# Side-chain recognition between an antibody Fv and a cupin protein

The target was a cupin type-2 domain-containing protein from Streptomyces.

Target sequence: MGGQQATVRTAGARKPSAPAGRKIVIPPGGCTGWHYHRVRLDAVVLAGTLTRVLHDGTIAVHRAGTAFVEPAGIRHLHLGHNLGSEPVVLHVTPALPPGTPFSIPAPAPHGVTPAVCREHAGEPVPPG

Starting Fv, with heavy chain (HC) and light chain (LC) each numbered sequentially: VH: QVQLVQSGAEVKKPGASVKVSCKGSGYTFAKSWMHWVRQAPGQRLEWIGEIFPSTGHTKYNQKFKGRVTLTVDISASTAYMELSSLRSEDTAVYYCARNGLDLDYNYLDIWGQGTLVTVSS VL: DVVMTQSPLSLPVTPGEPASISCRSSQSLLFIPGNSLLNWYLQKPGQSPQLLIYGVSNRDSGVPDRFSGSGSGTDFTLKISRVEAEDVGVYYCMQTRYFPYTFGQGTKVEIK

The two are predicted to dock like this:
């Protein structure tokens, strides 16, 4: 639950002007694998540069400080890849209830060949 | 109450173009993929392509490569299919259809009434 | 392109009797475990196609219980437990796993 003047626990949080989010870390050379979400997600790149491959093979590059949206459903498969030498850190909203899958792994879209990923989807940051 | 209403029948000569419209109502037009499918007389259904209205993203059946263009006018909740360099074998009923709402599946749940396009000399 | 093959292509039926339509794909339609991207449509005489079943076995809203779908991978079946006069028309299977999306030849169901 994010920090403000800390009083809120919700599917969002606090003088709750901003929905609660999740931090995702993708190590250098790492990737998310192809997947989709069952809800629309809003993401902000906090560190590093994220390269995304969309369902039609479109490449989108997102530098630190920028934002993007991921539409829901199997019609919007996508993959995130960290092609840089620094970790990619994302803040993604909304947070989902515990036990709810953040993403659903899926095969690559037909006719799209992604670069081989070194390992795995981004890891949640452990609580301090 | 979800509806897709298409423009009326067209008669064209070989080499001409046709543009069929499909107006959606009763749902959020911008958030659903729109598909186009045709059926020549006595033939099976044939998928032409799809467009996502919010982004303009398209995918086409390669059979129609270079001859079909899909567009939308979001403010009018209307999708368009333009087919150029018409031939007699393009005589068919052309349907629009939207993607169903179950996010784990891919299917066409609501179809327009169809638009007959006749290509004859 | 993925070839969809239906059997039979013509199915005369007596009202009240069961009917069964087979659809076979040239490639597996499995997308993720438990999820094959195979749909069924009915085109009644003079009408647009209408959705019956999506994702192998999920009936669309308003479709009667007498319609059921089953199968996986490459082999799929649509069953009508008791055919009614209003069920006449051409039934199509459709795959949406691979571009271009493709339909079967159709199975014409008619009262004999």
């Amino acid at each position: 639950m994010g920090g403000q003047q800390a009083t809120v626990r919700t599917a969002g949080a606090r003088k709750p002007s901003a929905p609660a989010g999740r931090k995702i870390v993708i190590p250098p050379g790492g990737c998310t694998g192809w997947h989709y979400h069952r809800v629309r997600l809003d993401a902000v790149v906090l560190a590093g540069t994220l390269t995304r491959v969309l369902h039609d093979g479109t490449i989108a590059v997102h530098r630190a400080g920028t934002a993007f949206v991921e539409p829901a459903g199997i019609r919007h498969l996508h993959l995130g890849h960290n092609l840089g030498s620094e970790p990619v850190v994302l803040h993604v909203t909304p947070a989902l209830p515990p036990g709810t899958p953040f993403s659903i792994p899926a095969p690559a879209p037909h006719g799209v060949t992604p670069a081989v990923c070194r390992e795995h989807a981004g890891e949640p940051v452990p609580p301090g | 109450q979800v509806q897709l209403v298409q423009s009326g029948a067209e008669v064209k000569k070989p080499g001409a173009s046709v543009k069929v419209s499909c107006k959606g109502s009763g749902y959020t037009f911008a958030k659903s993929w729109m598909h186009w499918v045709r059926q020549a007389p006595g033939q099976r259904l044939e998928w032409i392509g799809e467009i996502f209205p919010s982004t303009g993203h398209t995918k086409y059946n390669q059979k129609f490569k270079g001859r079909v263009t899909l567009t939308v006018d979001i403010s009018a909740s209307t999708a368009y299919m333009e087919l150029s360099s018409l031939r007699s074998e393009d005589t068919a009923v052309y349907y629009c259809a939207r993607n169903g709402l179950d996010l784990d599946y891919n299917y066409l749940d609501i179809w327009g009434q169809g638009t007959l396009v006749t290509v004859s000399s | 392109d993925v070839v969809m093959t239906q059997s039979p292509l013509s199915l005369p039926v007596t009202p009240g009797e069961p009917a069964s339509i087979s659809c076979r794909s040239s490639q597996s339609l499995l997308f993720i475990p438990g999820n094959s991207l195979l749909n069924w449509y009915l085109q009644k005489p003079g009408q647009s196609p209408q959705l019956l079943i999506y994702g192998v076995s999920n009936r669309d809203s308003g479709v009667p219980d007498r319609f059921s779908g089953s199968g996986s991978g490459t082999d799929f079946t649509l069953k009508i437990s008791r055919v009614e006069a209003e069920d006449v028309g051409v039934y199509y299977c459709m795959q949406t796993r691979y571009f271009p999306y493709t339909f079967g030849q159709g199975t014409k169901v008619e009262i004999k």

Nothing here was measured; every structure and outcome was predicted by computation.

## The LC CDR1 contact patch

The first step changed LC phenylalanine 31 to tyrosine, and the variant was expected to be a far weaker binder than the starting design. LC Phe31 had rested against target Ile74, Leu77, Ala106 and Pro107, a nonpolar patch formed by separate stretches of loop. The variant could not be placed reliably on the target, so its contacts were unknown. Tyrosine adds only a hydroxyl, which may have been crowded or buried without a hydrogen-bond partner. The start remained the running best.

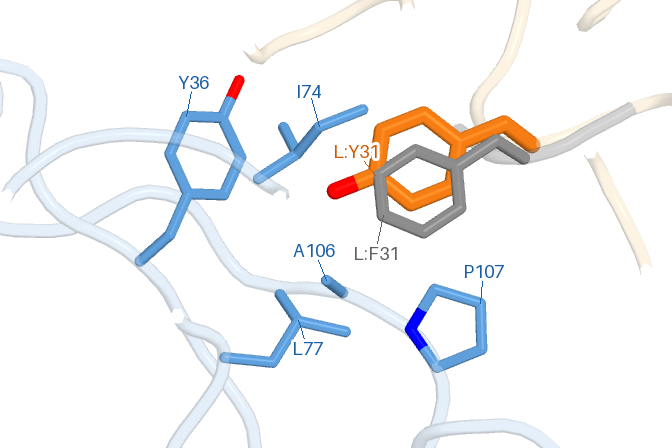
LC phenylalanine 31 (gray) to tyrosine (orange), overlaid on the earlier pose, with target Tyr36, Ile74, Leu77, Ala106 and Pro107 in blue. Dashes in these pictures mark polar contacts in a single prediction; the text follows the consensus of the predictions, so the two can differ.

The second step combined HC asparagine 106 to tyrosine with LC phenylalanine 31 to isoleucine. The pair underperformed severely in silico and was dropped. HC Asn106 had lain against target Arg75, where a large ring might not have fitted, while isoleucine offered the nonpolar patch a shorter, branched surface. With no dependable model of the complex and neither substitution tested alone, the loss could not be apportioned.

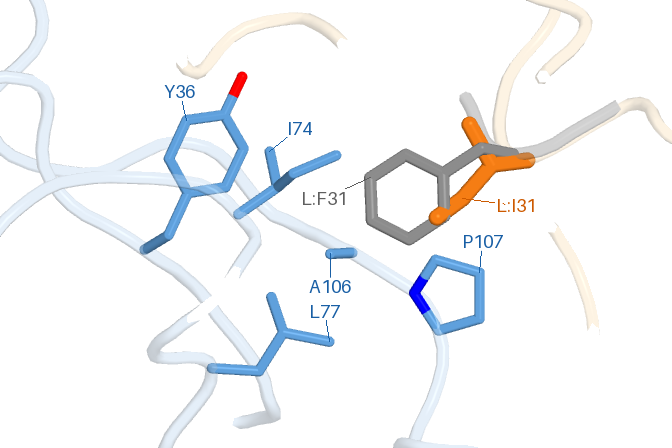
LC phenylalanine 31 to isoleucine, overlaid on the earlier pose near target Tyr36, Ile74, Leu77, Ala106 and Pro107.

Changing LC phenylalanine 31 to methionine gave what was expected to be a much weaker binder than the running best. No convincing binding geometry emerged. Methionine is nonpolar but flexible and lacks a flat face, which suggested that hydrophobicity alone did not satisfy this patch.

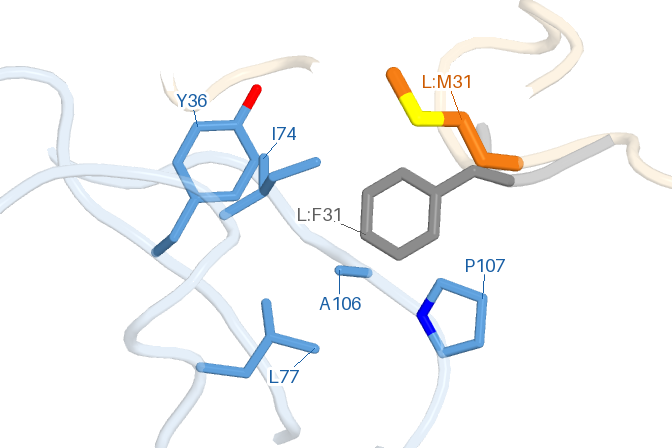
LC phenylalanine 31 to methionine, set on the earlier pose beside target Tyr36, Ile74, Leu77, Ala106 and Pro107.

## LC CDR3 and the target loop bearing His110

The fourth step, LC phenylalanine 99 to tyrosine, performed about as well as the running best in silico and was not adopted. Phenylalanine had packed against target His110 and hydrogen-bonded to it through the binder's backbone. Tyrosine kept the bond but lost the packing, which therefore seemed to contribute little.

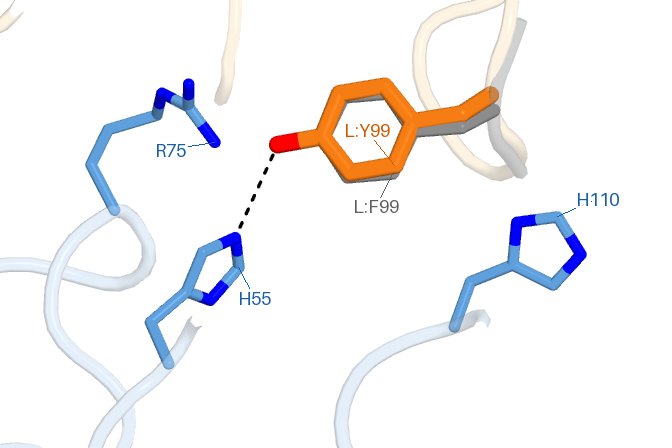
LC phenylalanine 99 to tyrosine, with target His55, Arg75 and His110.

Next came LC arginine 97 to isoleucine, which left expected binding essentially unchanged. Arginine had only grazed target Pro107, and isoleucine only grazed target His110. Such marginal contacts were consistent with a position whose positive charge was dispensable. The running best kept its arginine.

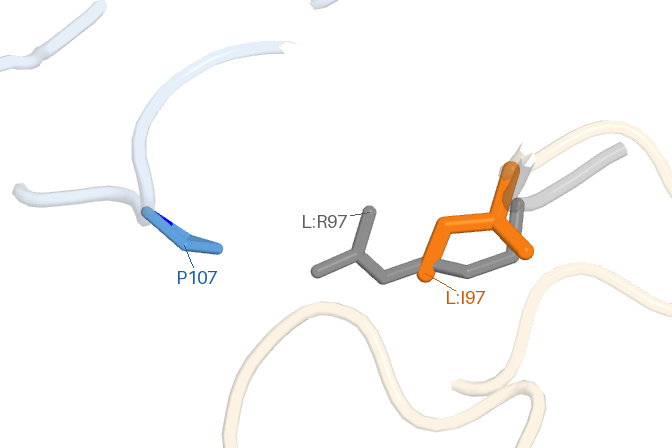
LC arginine 97 to isoleucine, with target Pro107.

## HC CDR3 opposite target Tyr36 and Arg38

With HC aspartate 104 changed to isoleucine, the design underperformed by a wide margin in silico. The aspartate had formed a hydrogen bond with target Tyr36 and a salt bridge with target Arg38. An isoleucine side chain can make neither, and it would have confronted these polar groups with hydrocarbon. That was the likely cause, although the variant yielded no trustworthy structure to confirm it. Aspartate stayed.

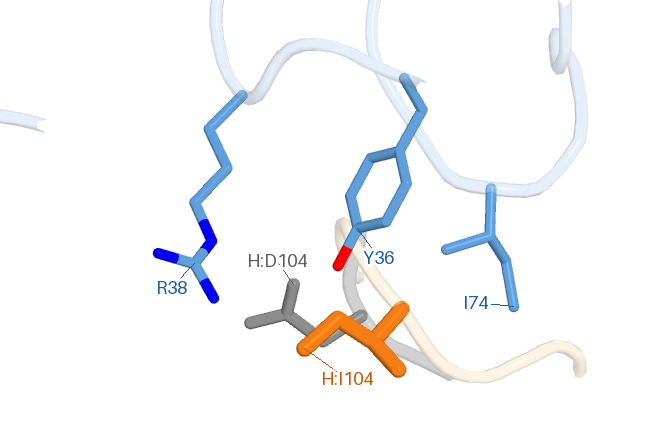
HC aspartate 104 to isoleucine, overlaid on the earlier pose with target Tyr36, Arg38 and Ile74.

## The LC loops and the surroundings of target Arg75

The seventh step changed LC phenylalanine 99 to glutamine and roughly matched the running best in silico, without replacing it. Both the packing and the backbone hydrogen bond to target His110 disappeared, leaving faint contact with target Arg75 and His110. In this background, neither the ring nor the bond appeared essential.

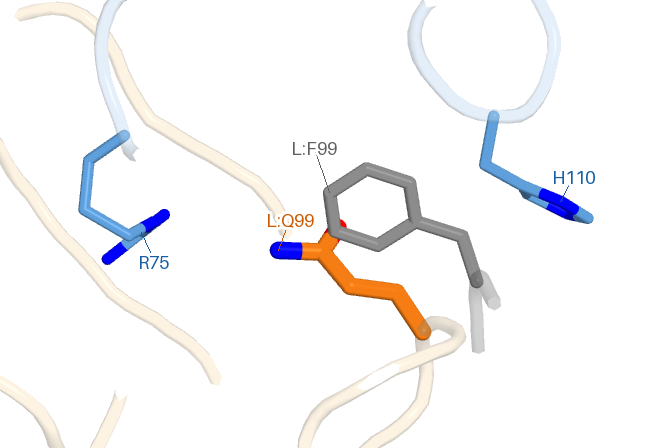
LC phenylalanine 99 to glutamine, with target Arg75 and His110.

The substitution of LC phenylalanine 31 to tryptophan was expected to produce a far weaker binder, and it was set aside. Its position on the target remained uncertain. Tryptophan preserved aromatic character, but its fused rings may have been too large for the space among target Ile74, Leu77, Ala106 and Pro107. Taken with tyrosine and methionine, it pointed to a site that selected for shape as well as chemistry.

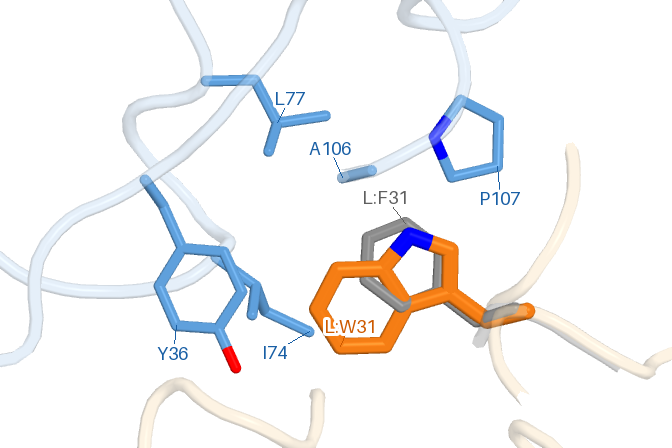
LC phenylalanine 31 to tryptophan, placed on the earlier pose among target Tyr36, Ile74, Leu77, Ala106 and Pro107.

The ninth step paired HC histidine 35 to glutamine with LC arginine 97 to phenylalanine, and it greatly underperformed the running best in silico. The original residues had only brushed target Arg75 and Pro107, respectively, and the variant had no reliable bound model. Those slight contacts did not explain the loss. Either substitution might have disturbed the antibody's own loops, and neither was kept.

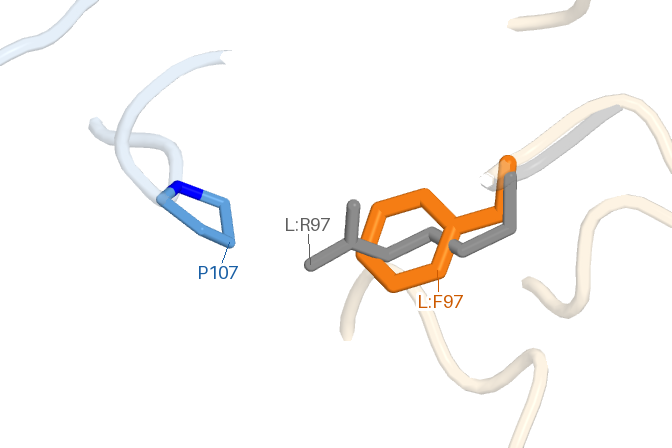
LC arginine 97 to phenylalanine, overlaid on the earlier pose with target Pro107.

## Aromatic rings beside target His76 and Leu77

The tenth step changed HC phenylalanine 52 to tyrosine. This variant outperformed the start in silico and became the running best. Both rings packed against target His76, and no new hydrogen bond appeared, so the contacts left the gain unexplained. Possibly a hydroxyl was more comfortable beside a polar histidine than on a hydrocarbon surface.

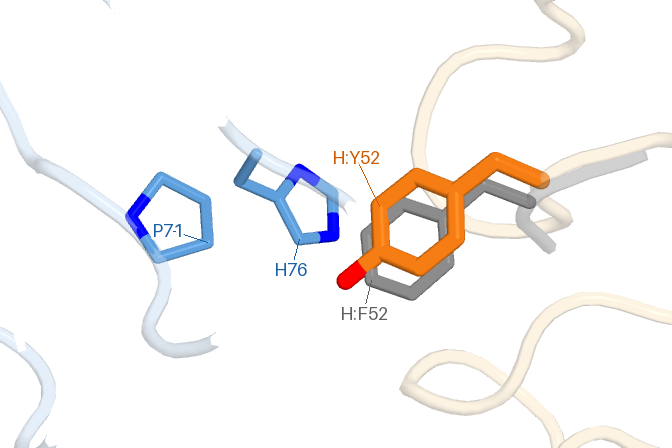
HC phenylalanine 52 to tyrosine, with target Pro71 and His76.

On this new background, LC phenylalanine 31 to tyrosine was tested again. The result was expected to be a much weaker binder and was discarded. Where phenylalanine had covered the nonpolar patch, tyrosine once more gave no well-defined complex. The same added hydroxyl thus had opposite predicted effects at HC position 52 and LC position 31, showing how much a conservative substitution can depend on its surroundings.

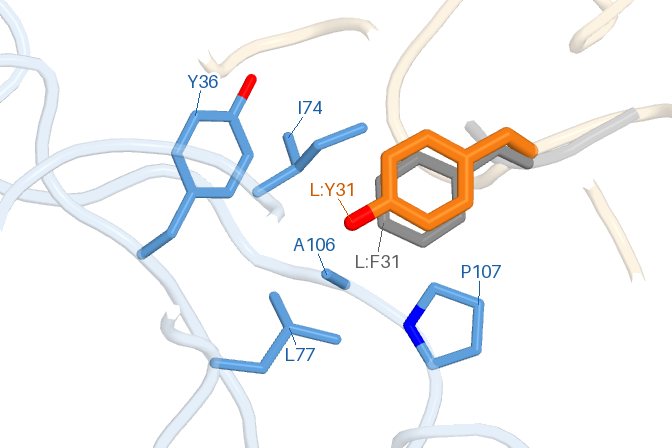
LC phenylalanine 31 to tyrosine, superimposed on the earlier pose with target Tyr36, Ile74, Leu77, Ala106 and Pro107.

## HC CDR1 and CDR3

Changing HC lysine 31 to glutamate yielded a design expected to be a stronger binder, and it became the running best with HC Tyr52 retained. Neither lysine nor glutamate made persistent contact with the target, so no direct interaction accounted for the result. One plausible cause was longer-range electrostatics, since exchanging a positive charge for a negative one could have suited a site containing target Arg38 and Arg75.

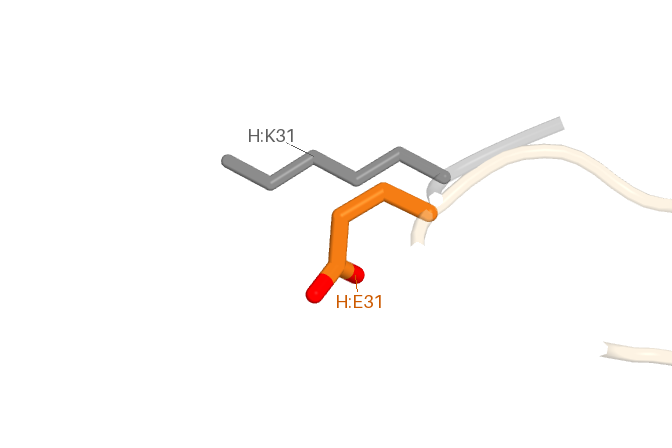
HC lysine 31 to glutamate, with no target residue near enough to be drawn.

The thirteenth step introduced HC tryptophan 33 to tyrosine together with HC leucine 103 to glutamate. In silico the pair outperformed the running best, and both were carried forward. Tryptophan had packed against target His55, Arg75 and His76, whereas the smaller tyrosine retained only the contact with Arg75. That target arginine also changed hydrogen-bond partners, gaining HC Asn99 and losing LC Tyr101.

HC Glu103 preserved the leucine's packing against target Arg38, Ala72 and Gly73, as well as its backbone-to-backbone hydrogen bond with target Ile74. A negative charge near target Arg38 may have helped, although no new salt bridge was modelled. Because the substitutions arrived together, neither could be credited alone.

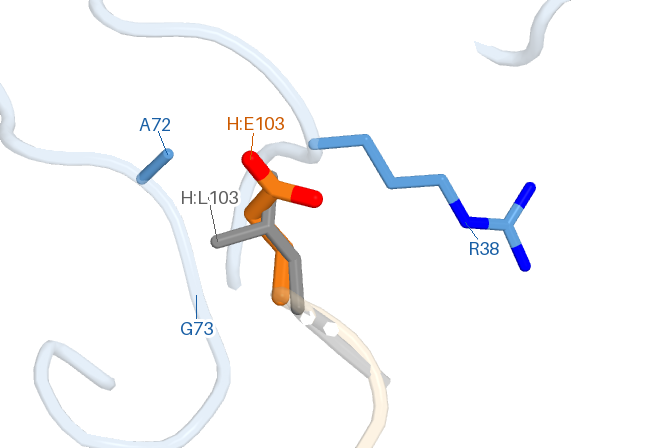
HC leucine 103 to glutamate, with target Arg38, Ala72 and Gly73.

## LC CDR3 between target Arg75 and His110

LC phenylalanine 99 to methionine was then combined with LC tyrosine 101 to phenylalanine. Expected to be a weaker binder than the running best, the variant was not retained. Methionine lost the packing and backbone hydrogen bond to target His110, merely skimming that residue and target Arg75. At LC position 101, either ring made only glancing contact with target Arg75. Glutamine at LC position 99 had earlier shed the same contacts without penalty, so the cause could also have been the missing hydroxyl, methionine itself or the altered HC background.

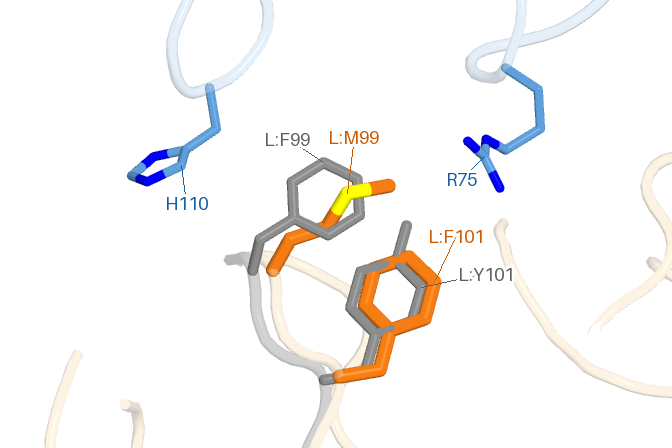
LC phenylalanine 99 to methionine and LC tyrosine 101 to phenylalanine, with target Arg75 and His110.

The fifteenth step, LC arginine 97 to threonine, underperformed sharply in silico and left the running best in place. Arginine had lightly touched target Pro107 and His110. Threonine made no lasting contact, and the nearby backbone hydrogen bond between LC Phe99 and target His110 was lost, suggesting a shift in the loop. This was at most a partial explanation, since that bond had once been dispensable. Isoleucine had also been tolerated at LC position 97, so the penalty may have reflected threonine in particular or the newer background.

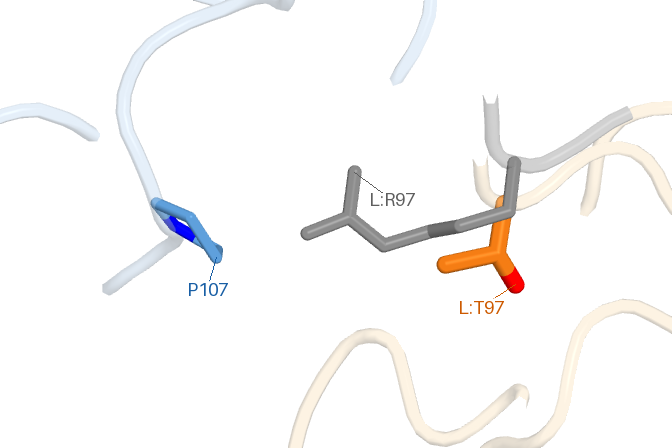
LC arginine 97 to threonine, with target Pro107.

## The interface as a whole

The best design overall carried four HC substitutions: lysine 31 to glutamate, tryptophan 33 to tyrosine, phenylalanine 52 to tyrosine and leucine 103 to glutamate. Its LC was unchanged. It was expected to be a far stronger binder than the start, and its interface was modelled with confidence.

Final sequence: VH: QVQLVQSGAEVKKPGASVKVSCKGSGYTFAESYMHWVRQAPGQRLEWIGEIYPSTGHTKYNQKFKGRVTLTVDISASTAYMELSSLRSEDTAVYYCARNGLDEDYNYLDIWGQGTLVTVSS VL: DVVMTQSPLSLPVTPGEPASISCRSSQSLLFIPGNSLLNWYLQKPGQSPQLLIYGVSNRDSGVPDRFSGSGSGTDFTLKISRVEAEDVGVYYCMQTRYFPYTFGQGTKVEIK

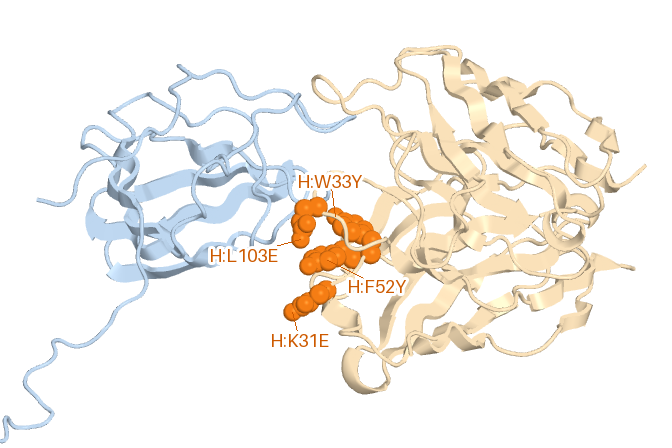
The whole final complex, with the target in pale blue, the binder in pale orange and the side chains that differ from the start as orange spheres.

Against this target, the predictions most clearly favored phenylalanine at LC position 31, fitted to target Ile74, Leu77, Ala106 and Pro107, and aspartate at HC position 104, paired with target Tyr36 and Arg38. In the best model, target Arg75 was held by a salt bridge from HC Glu50, a hydrogen bond from HC Asn99 and packing from HC Tyr33 and Asn106, although these contributions were not tested separately. The predictions also favored tyrosine at HC position 52 against target His76 and a more acidic HC, with Glu31 helping by itself and Glu103 favored in combination with Tyr33.

They disfavored a hydroxyl, a larger ring or a flexible chain at LC position 31, and a nonpolar replacement for HC Asp104. LC CDR3 accepted some early substitutions near target His110, but none improved predicted binding and later ones weakened it. The predictions therefore favored leaving LC Arg97, Phe99 and Tyr101 in place, even where their direct contacts looked slight.